Student: The target is a gamma-butyrobetaine hydroxylase-like N-terminal domain-containing protein from the Bacteroidota/Chlorobiota group: MNEIIKKPKKLHRPKPYLLQSEWEDGSIYTIKIQTFRDKCPCAECSGEAMPSIDGQNRFFAGLNTMKPGKYELKSLKAVGNYGVQPAWGDGHDAGLYTWDILLDIFVANNLTQEEIDELDKKSANATKN

The starting design is a 63-residue minibinder: GPSSFSRNSAYHLRNYLRILEYAAAAGDLPGFSEESFRGLSPEELYAAARAAYRRLRRYLRAR

Folding the sequences together gives this model.
């Protein structure tokens, strides 16, 4: 049997715009919900789910990123004991993130504390009238 | 699409294959073998992997 990445110990949203995971080795990673959606492993998200190289090349992301509810995570269901399947506000649910894919996304896109603090500041300002 | 093997296609192909391996190990994709994908061109491999992924999705929805 090939080595299989096990289910994370925790997977939750500390804020509506963040996703956080804790793994068996004690590692804790935090990414943006936008990143989670944009790194969807299925090609059915083509221009919307196509990964840009480290988020810099918008050519592959296309102009479809403005769909209503695209970054609204409605549910996250465990599937087959080896991954999770999110459902999004725009109706997309075709992505299956196995634990190894999920871990790779977290490791490659982990936010620094400074980046988290900046997002928290933006969120606090946006909630003012 | 016509330029189906790009950096984005390579990313999705890699992800499809990783998903299919996990699903096969779990028994959700009987008969799947990476050997059946040997010798395929990049575009053929992408199409085959995508088709297998869609079959897996239908199976999982039916459970």
């Amino acid at each position: 049997m090939n080595e299989i990445i096990k289910k994370p110990k925790k997977l939750h949203r500390p804020k509506p715009y963040l996703l956080q995971s804790e793994w068996e080795d004690g590692s804790i990673y935090t990414i943006k919900i936008q990143t989670f959606r944009d790194k969807c492993p299925c090609a059915e998200c083509s221009g919307e789910a196509m990964p840009s190289i480290d988020g810099q090349n918008r050519f592959f992301a296309g102009l479809n990123t403005m769909k209503p509810g695209k970054y609204e995570l409605k549910s996250l269901k465990a599937v087959g004991n080896y991954g999770v399947q999110p459902a999004w506000g725009d109706g997309h649910d075709a992505g299956l993130y196995t634990w190894d894919i999920l871990l790779d996304i977290f490791v490659a896109n982990n936010l620094t504390q400074e980046e988290i603090d900046e997002l928290d500041k933006k969120s606090a300002n946006a909630t003012k009238n | 699409g016509p330029s189906s093997f790009s950096r984005n296609s390579a990313y999705h192909l890699r992800n499809y294959l990783r998903i299919l391996e996990y699903a096969a190990a779990a028994g959700d994709l009987p008969g799947f073998s990476e050997e059946s994908f040997r010798g395929l061109s990049p575009e053929e491999l992408y199409a085959a992997a995508r088709a297998a992924y869609r079959r897996l999705r239908r199976y999982l929805r039916a459970r």

What is the site like?

Tutor: It includes the target's Lys39 to Met50 and Asp93 to Ile105, both mixing loop and helix, and a strand carrying Tyr82. All structures and outcomes here are computed predictions, not measurements. The starting design, which has no reliable pose, is our first template, and a variant replaces the template only if predicted to bind better.

Student: Round one changes tyrosine 53 to phenylalanine, in the binder's second helix. What happens?

Tutor: The tyrosine has no contacts we can trust yet. Predicted binding is reduced. The variant also lacks a dependable pose, so contacts cannot explain the cost of removing the hydroxyl.

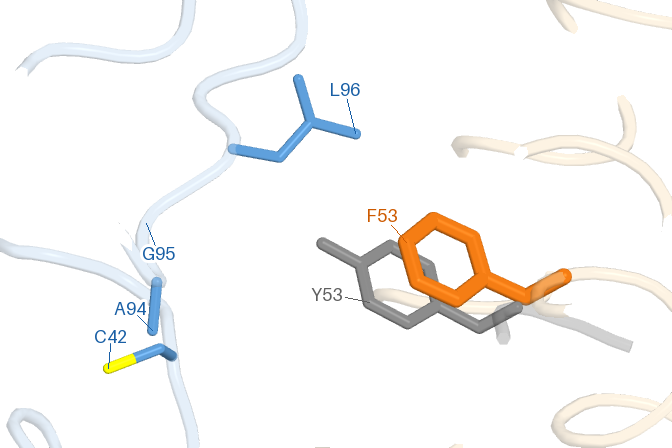
Tyrosine 53 to phenylalanine, with the old side chain gray, the new one orange, and target residues including Cys42 and Leu96 blue. Each close-up shows one of several predicted models, with close polar atoms joined by dashes; the description keeps to bonds found in a majority of the models.

Student: What about arginine 57 to lysine with leucine 60 to isoleucine, in the same helix?

Tutor: Neither original residue has known partners. The pair scores below the template in the prediction. The pose remains uncertain, and neither substitution can be singled out.

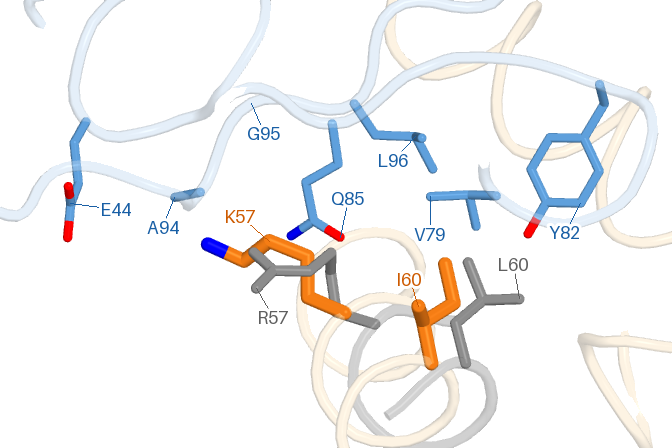
Arginine 57 to lysine and leucine 60 to isoleucine, with target Val79, Ala94 and Leu96.

Student: And arginine 57 to leucine, alone?

Tutor: Again the arginine has no established contacts. This variant is predicted to bind better and becomes the template. Leu57 rests against the target's Ala94, whose small nonpolar surface probably suits a hydrophobic neighbor more than a long, charged one.

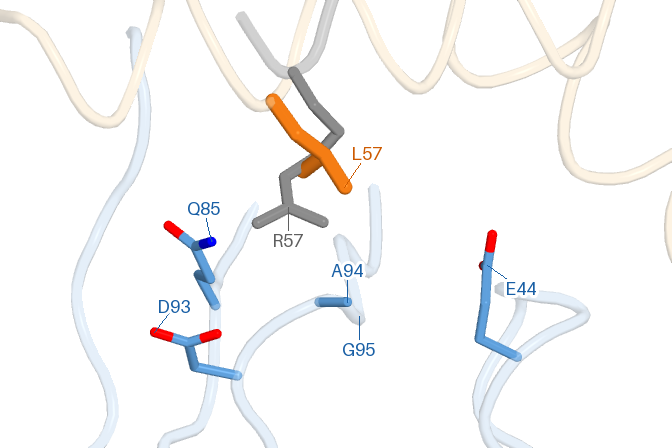
Arginine 57 to leucine, with target Asp93, Ala94 and Gly95.

Student: Next is tyrosine 22 to arginine, in the first helix.

Tutor: The tyrosine lies against the target's Ile4, Tyr82, Thr98 and Asp100, and hydrogen bonds to its Ile5 backbone. Computed binding goes up sharply, so we keep the substitution. Arg22 still meets Tyr82 and Thr98 and forms a salt bridge with Asp100, plausibly a better match for that acid. The binder also gains a hydrogen bond from His12 to the target's Cys42 backbone, while its Asp28 and Leu56 settle against target Tyr82 and Leu96, respectively.

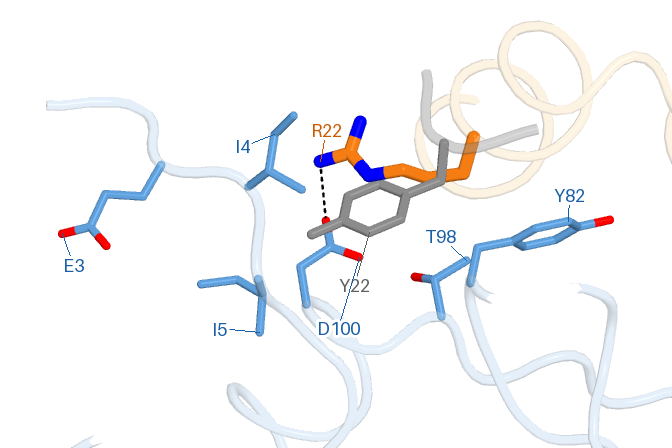
Tyrosine 22 to arginine, with target Tyr82, Thr98 and Asp100.

Student: How does serine 6 to methionine fare with alanine 26 to phenylalanine?

Tutor: Ser6, in a binder loop, grazes the target's Glu48, and Ala26, in the first helix, sits against its Tyr82. The predicted effect is strongly negative, and no reliable pose remains. A phenyl ring may be too bulky beside Tyr82, though the methionine could contribute.

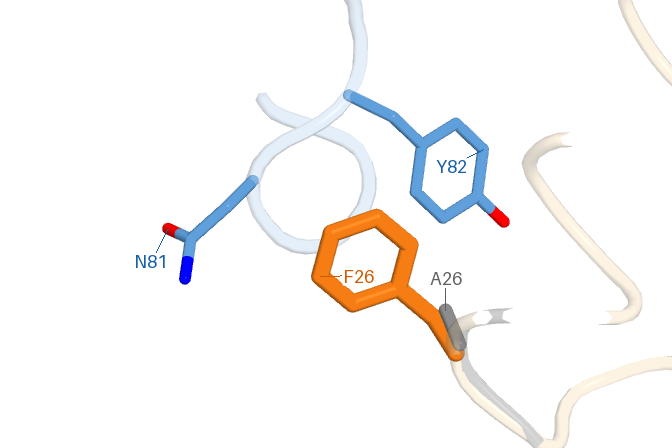
Alanine 26 to phenylalanine, with target Asn81 and Tyr82.

Student: Suppose we change arginine 14 to glutamate and tyrosine 53 to lysine.

Tutor: Arg14, in the first helix, only brushes the target's Asp104. Tyr53 now covers target Cys42 and Leu96 and hydrogen bonds to the backbone of Ala94 and Leu96. Predicted binding is greatly reduced, with the placement left uncertain. Losing the ring and putting an acid near Asp104 are both plausible causes.

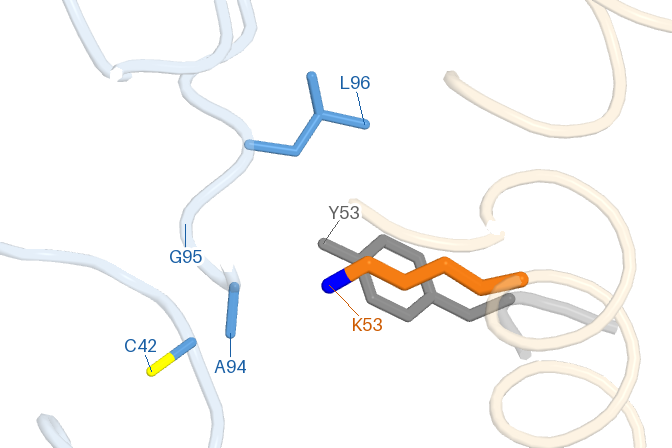
Tyrosine 53 to lysine, with target Cys42, Ala94 and Leu96.

Student: What comes of proline 2 to arginine with isoleucine 19 to glycine?

Tutor: Pro2, in the binder's opening loop, hardly meets the target's Pro51, while Ile19, in the first helix, nestles among target Pro41, Leu96, Thr98 and Ile101. The pair is predicted to bind much worse and has no trustworthy pose. Glycine would empty that largely hydrophobic patch and loosen the helix, making it the likelier cause, though it is not isolated.

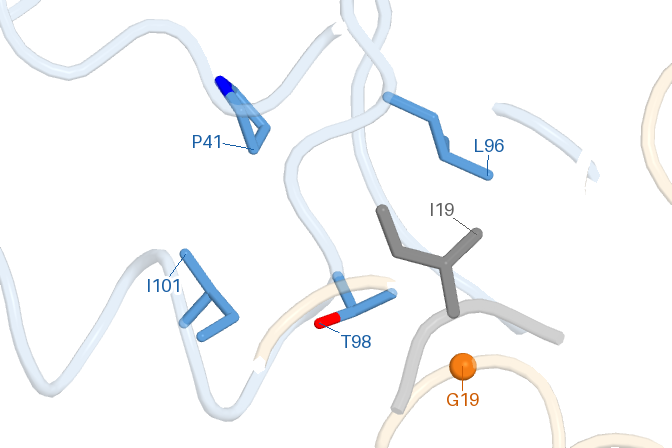
Isoleucine 19 to glycine, with target Pro41, Leu96, Thr98 and Ile101.

Student: And arginine 14 to lysine?

Tutor: The arginine has just that faint contact with target Asp104. Predicted binding is essentially unchanged, so the template stays. Lys14 has no lasting target contact, suggesting a peripheral position where either positive residue serves.

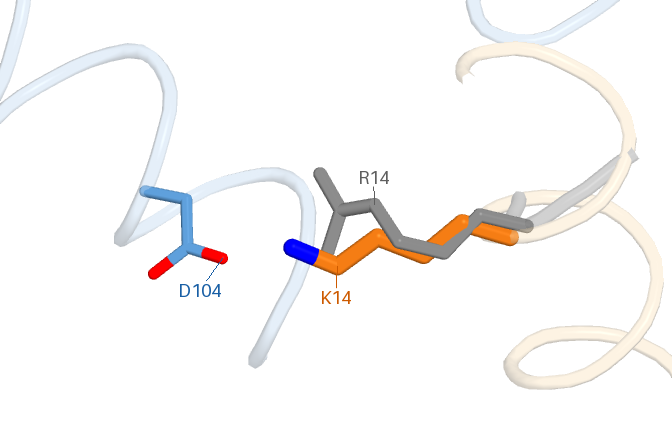
Arginine 14 to lysine, with target Asp104.

Student: What does arginine 22 to glutamine do?

Tutor: The arginine pairs with target Asp100 and leans on Tyr82 and Thr98. Computed binding goes down steeply, and the model cannot place the binder with confidence. Glutamine is shorter and neutral, so reach and charge may both matter.

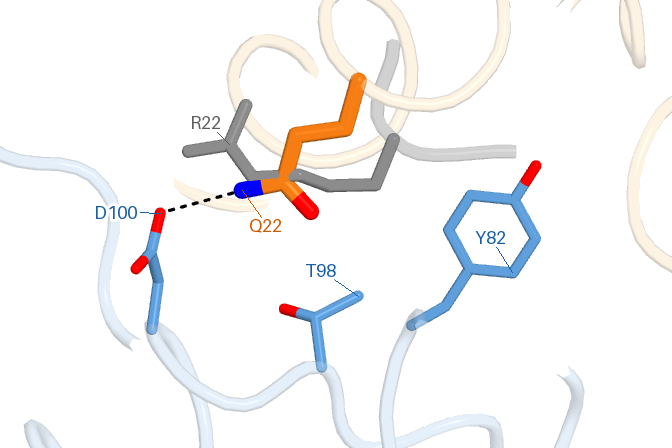
Arginine 22 to glutamine, with target Tyr82, Thr98 and Asp100.

Student: Then serine 6 to threonine?

Tutor: The serine only skims target Glu48. The variant scores about level with the template in the prediction and is not kept. Thr6 finds no steady partner, so its extra methyl group probably has little to act on.

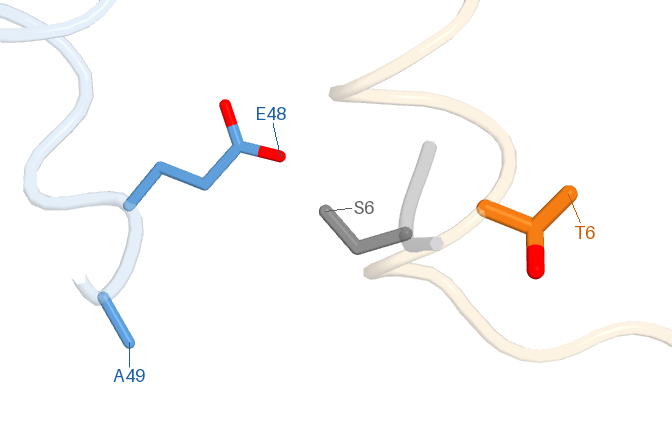
Serine 6 to threonine, with target Glu48 and Ala49.

Student: How about leucine 56 to valine, in the second helix?

Tutor: The leucine presses against target Leu96. The predicted effect is negative, and large. Valine still reaches Leu96, but the binder's His12 loses its contacts with target Pro41 and Ala43 and its packing on Cys42, bonding to the Ser46 backbone instead. Binder Tyr16 and Arg50 move onto target Ala43. The shorter side chain may change how both helices sit.

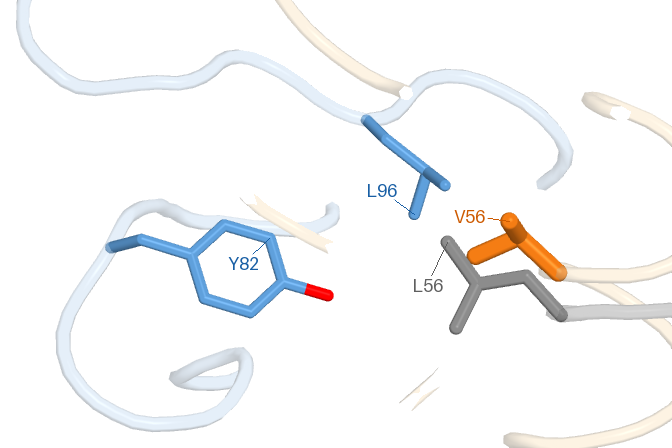
Leucine 56 to valine, with target Tyr82 and Leu96.

Student: Now glutamate 21 to arginine with tyrosine 46 to phenylalanine.

Tutor: Glu21, in the first helix, has no stable target contact, and Tyr46, in the second, grazes target Ala43. Predicted binding is improved, and both are carried forward. The contacts do not explain it: Arg21 has no steady partner, Phe46 still just grazes Ala43, and the binder's Tyr16 stops packing against target Cys42. Extra positive charge might suit the acidic site, but neither substitution can claim the credit.

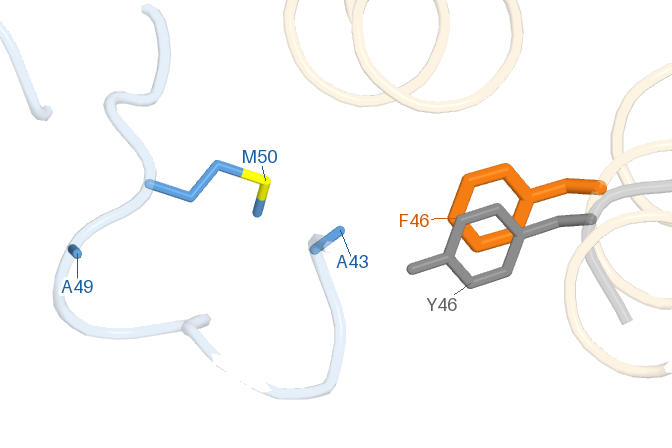
Tyrosine 46 to phenylalanine, with target Ala43, Ala49 and Met50.

Student: What about histidine 12 to isoleucine, in the first helix?

Tutor: The histidine hydrogen bonds to the target's Pro41 backbone and lies against Cys42 and Ala43. The variant scores far below the template in the prediction. Ile12 touches target Ala43 and Ser46, but its side chain cannot hydrogen bond, which probably explains the loss. A new bond from binder Arg22 to the target's Ile5 backbone does not compensate.

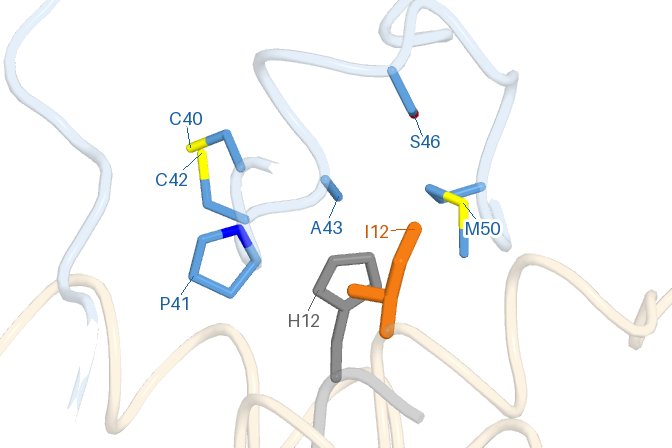
Histidine 12 to isoleucine, with target Pro41, Cys42, Ala43 and Ser46.

Student: And aspartate 28 to tyrosine, in the loop after that helix?

Tutor: The aspartate both touches and hydrogen bonds to target Tyr82. Predicted binding is heavily reduced, and no dependable pose emerges. A compact hydrogen bond acceptor seems to fit here more readily than a large ring.

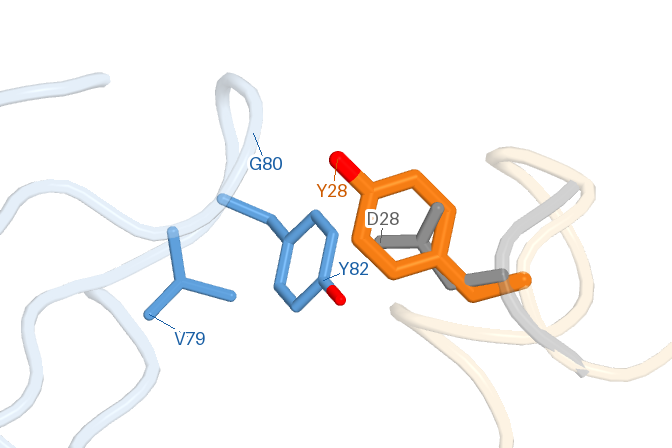
Aspartate 28 to tyrosine, laid onto the earlier design's pose, with target Val79, Gly80 and Tyr82.

Student: What happens with tyrosine 53 to serine?

Tutor: The tyrosine spans target Cys42 and Leu96 and bonds to the Ala94 and Leu96 backbone. Computed binding goes down a long way, and the pose becomes unreliable. Serine has a hydroxyl without the ring, while the earlier phenylalanine has the ring without the hydroxyl, so the position appears to need both.

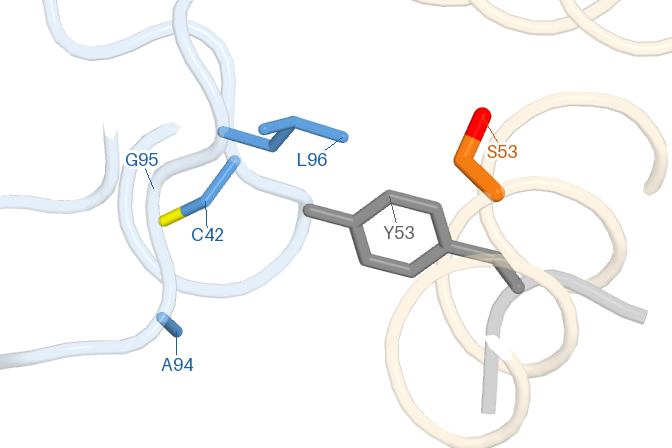
Tyrosine 53 to serine, with target Cys42, Ala94 and Leu96.

Student: And leucine 56 to isoleucine?

Tutor: The leucine's partner is still target Leu96. The variant is predicted to bind worse. Ile56 keeps that contact, and binder Asn8 gains a bond to the target's Ser46 backbone, but binder His12 and Asn15 let go of target Pro41, and His12 also leaves Ala43. Like valine, isoleucine branches close to the backbone, which may disturb the seating of the helices.

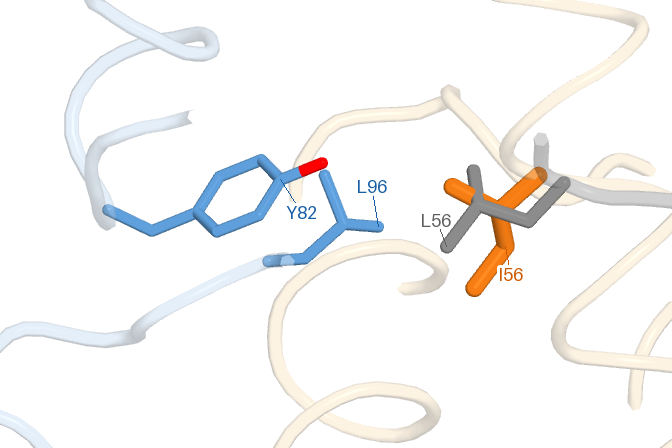
Leucine 56 to isoleucine, with target Tyr82 and Leu96.

Student: How does tyrosine 16 to valine fare, in the first helix?

Tutor: The tyrosine makes only glancing contact with target Pro41, Cys42 and Ala43. The predicted effect is positive, giving a new template. Val16 fits against Ala43, and binder His12 shifts from there to target Cys45. Binder Tyr11 meets target Lys39, and Asn8 bonds to the target's Ser46 backbone. Removing a bulky ring may let the helix settle closer.

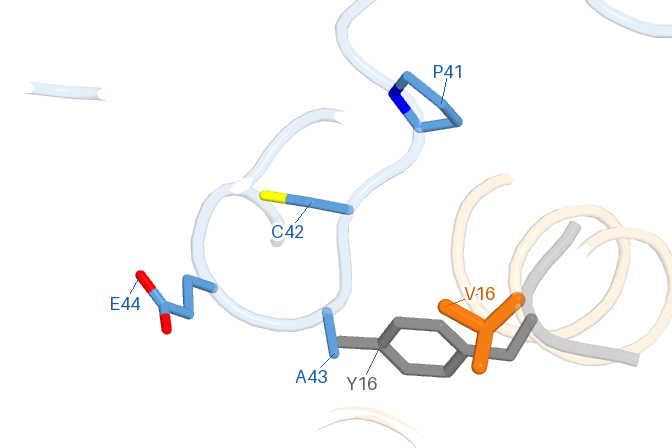
Tyrosine 16 to valine, with target Pro41, Cys42 and Ala43.

Student: What about leucine 56 to asparagine?

Tutor: The leucine again rests on target Leu96. Predicted binding is reduced. Asn56 has no steady contact, and binder Ile19, Asp28 and Tyr53 lose their packing on target Thr98, packing on Tyr82 and backbone bond to Leu96, respectively. Binder Arg18 gains packing on target Asp100, and Arg50 a salt bridge with target Glu48, without making up the difference. Since two hydrophobic replacements also fall short, leucine's shape probably matters along with its nonpolar character.

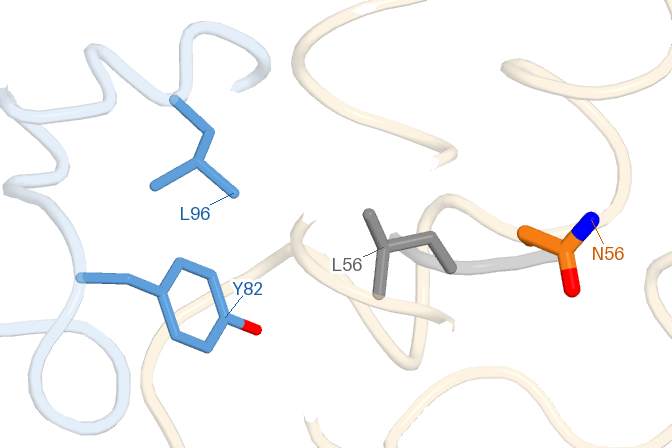
Leucine 56 to asparagine, with target Tyr82 and Leu96.

Student: And arginine 18 to glutamate with leucine 57 to proline?

Tutor: Arg18, in the first helix, forms salt bridges with target Asp100 and Asp104 and lies against Ile101. Leu57 touches target Ala94 and Leu96. The pair is predicted to bind far worse, with no credible pose. Glutamate should repel those acids and proline should disrupt the second helix, so either could be responsible.

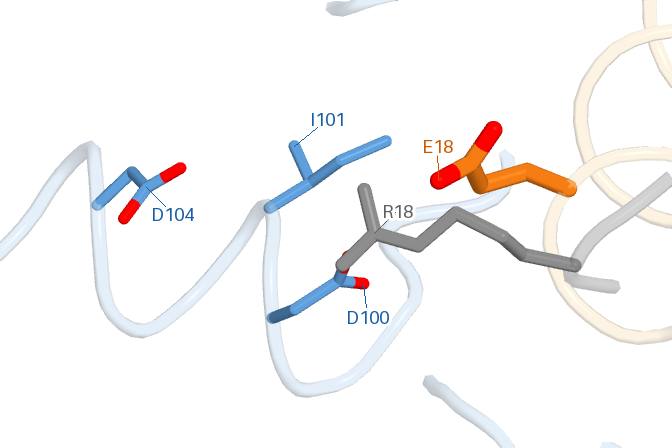
Arginine 18 to glutamate, with target Asp100, Ile101 and Asp104.

Student: Where does that leave the design?

Tutor: The best is the template from round seventeen, with Val16, Arg21, Arg22, Phe46 and Leu57. It has a confident modelled interface and is predicted to bind far better than the start. Its sequence is: GPSSFSRNSAYHLRNVLRILRRAAAAGDLPGFSEESFRGLSPEELFAAARAAYRRLLRYLRAR

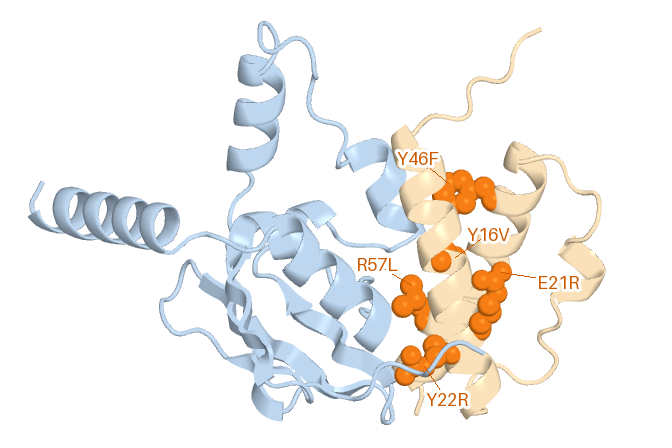
The final complex, with the target pale blue, the binder pale orange and side chains that differ from the start as orange spheres.

Student: What does this target want from a binder?

Tutor: The predictions favor a hydrophobic center around the target's Leu96, supplied by the binder's Ile19, Tyr53, Leu56, Leu57 and Leu60. Tyr53 also bonds to the target backbone, as do Asn8, Tyr11 and His12 along the stretch from Lys39 to Ser46, beside which a compact Val16 is favored.

Around that center, they favor positive residues facing the target's acids: binder Arg18 with Asp100 and Asp104, and Arg61 with Asp93. Arginine is also preferred at binder position 22, although in the final model it shows no salt bridge, instead bonding to the target's Ile5 backbone and resting on Tyr82 and Thr98. That target tyrosine is also met by the binder's small Ala23, Ala26 and Asp28.

Binder positions 6 and 14 tolerate conservative substitutions. The predictions argue against replacing His12, Tyr53 or Leu56, shortening and neutralizing Arg22, or putting a ring at 28. Less certainly, because these substitutions come in pairs, they disfavor bulk at 26, glycine or proline in the helices, and acids facing the target's aspartates.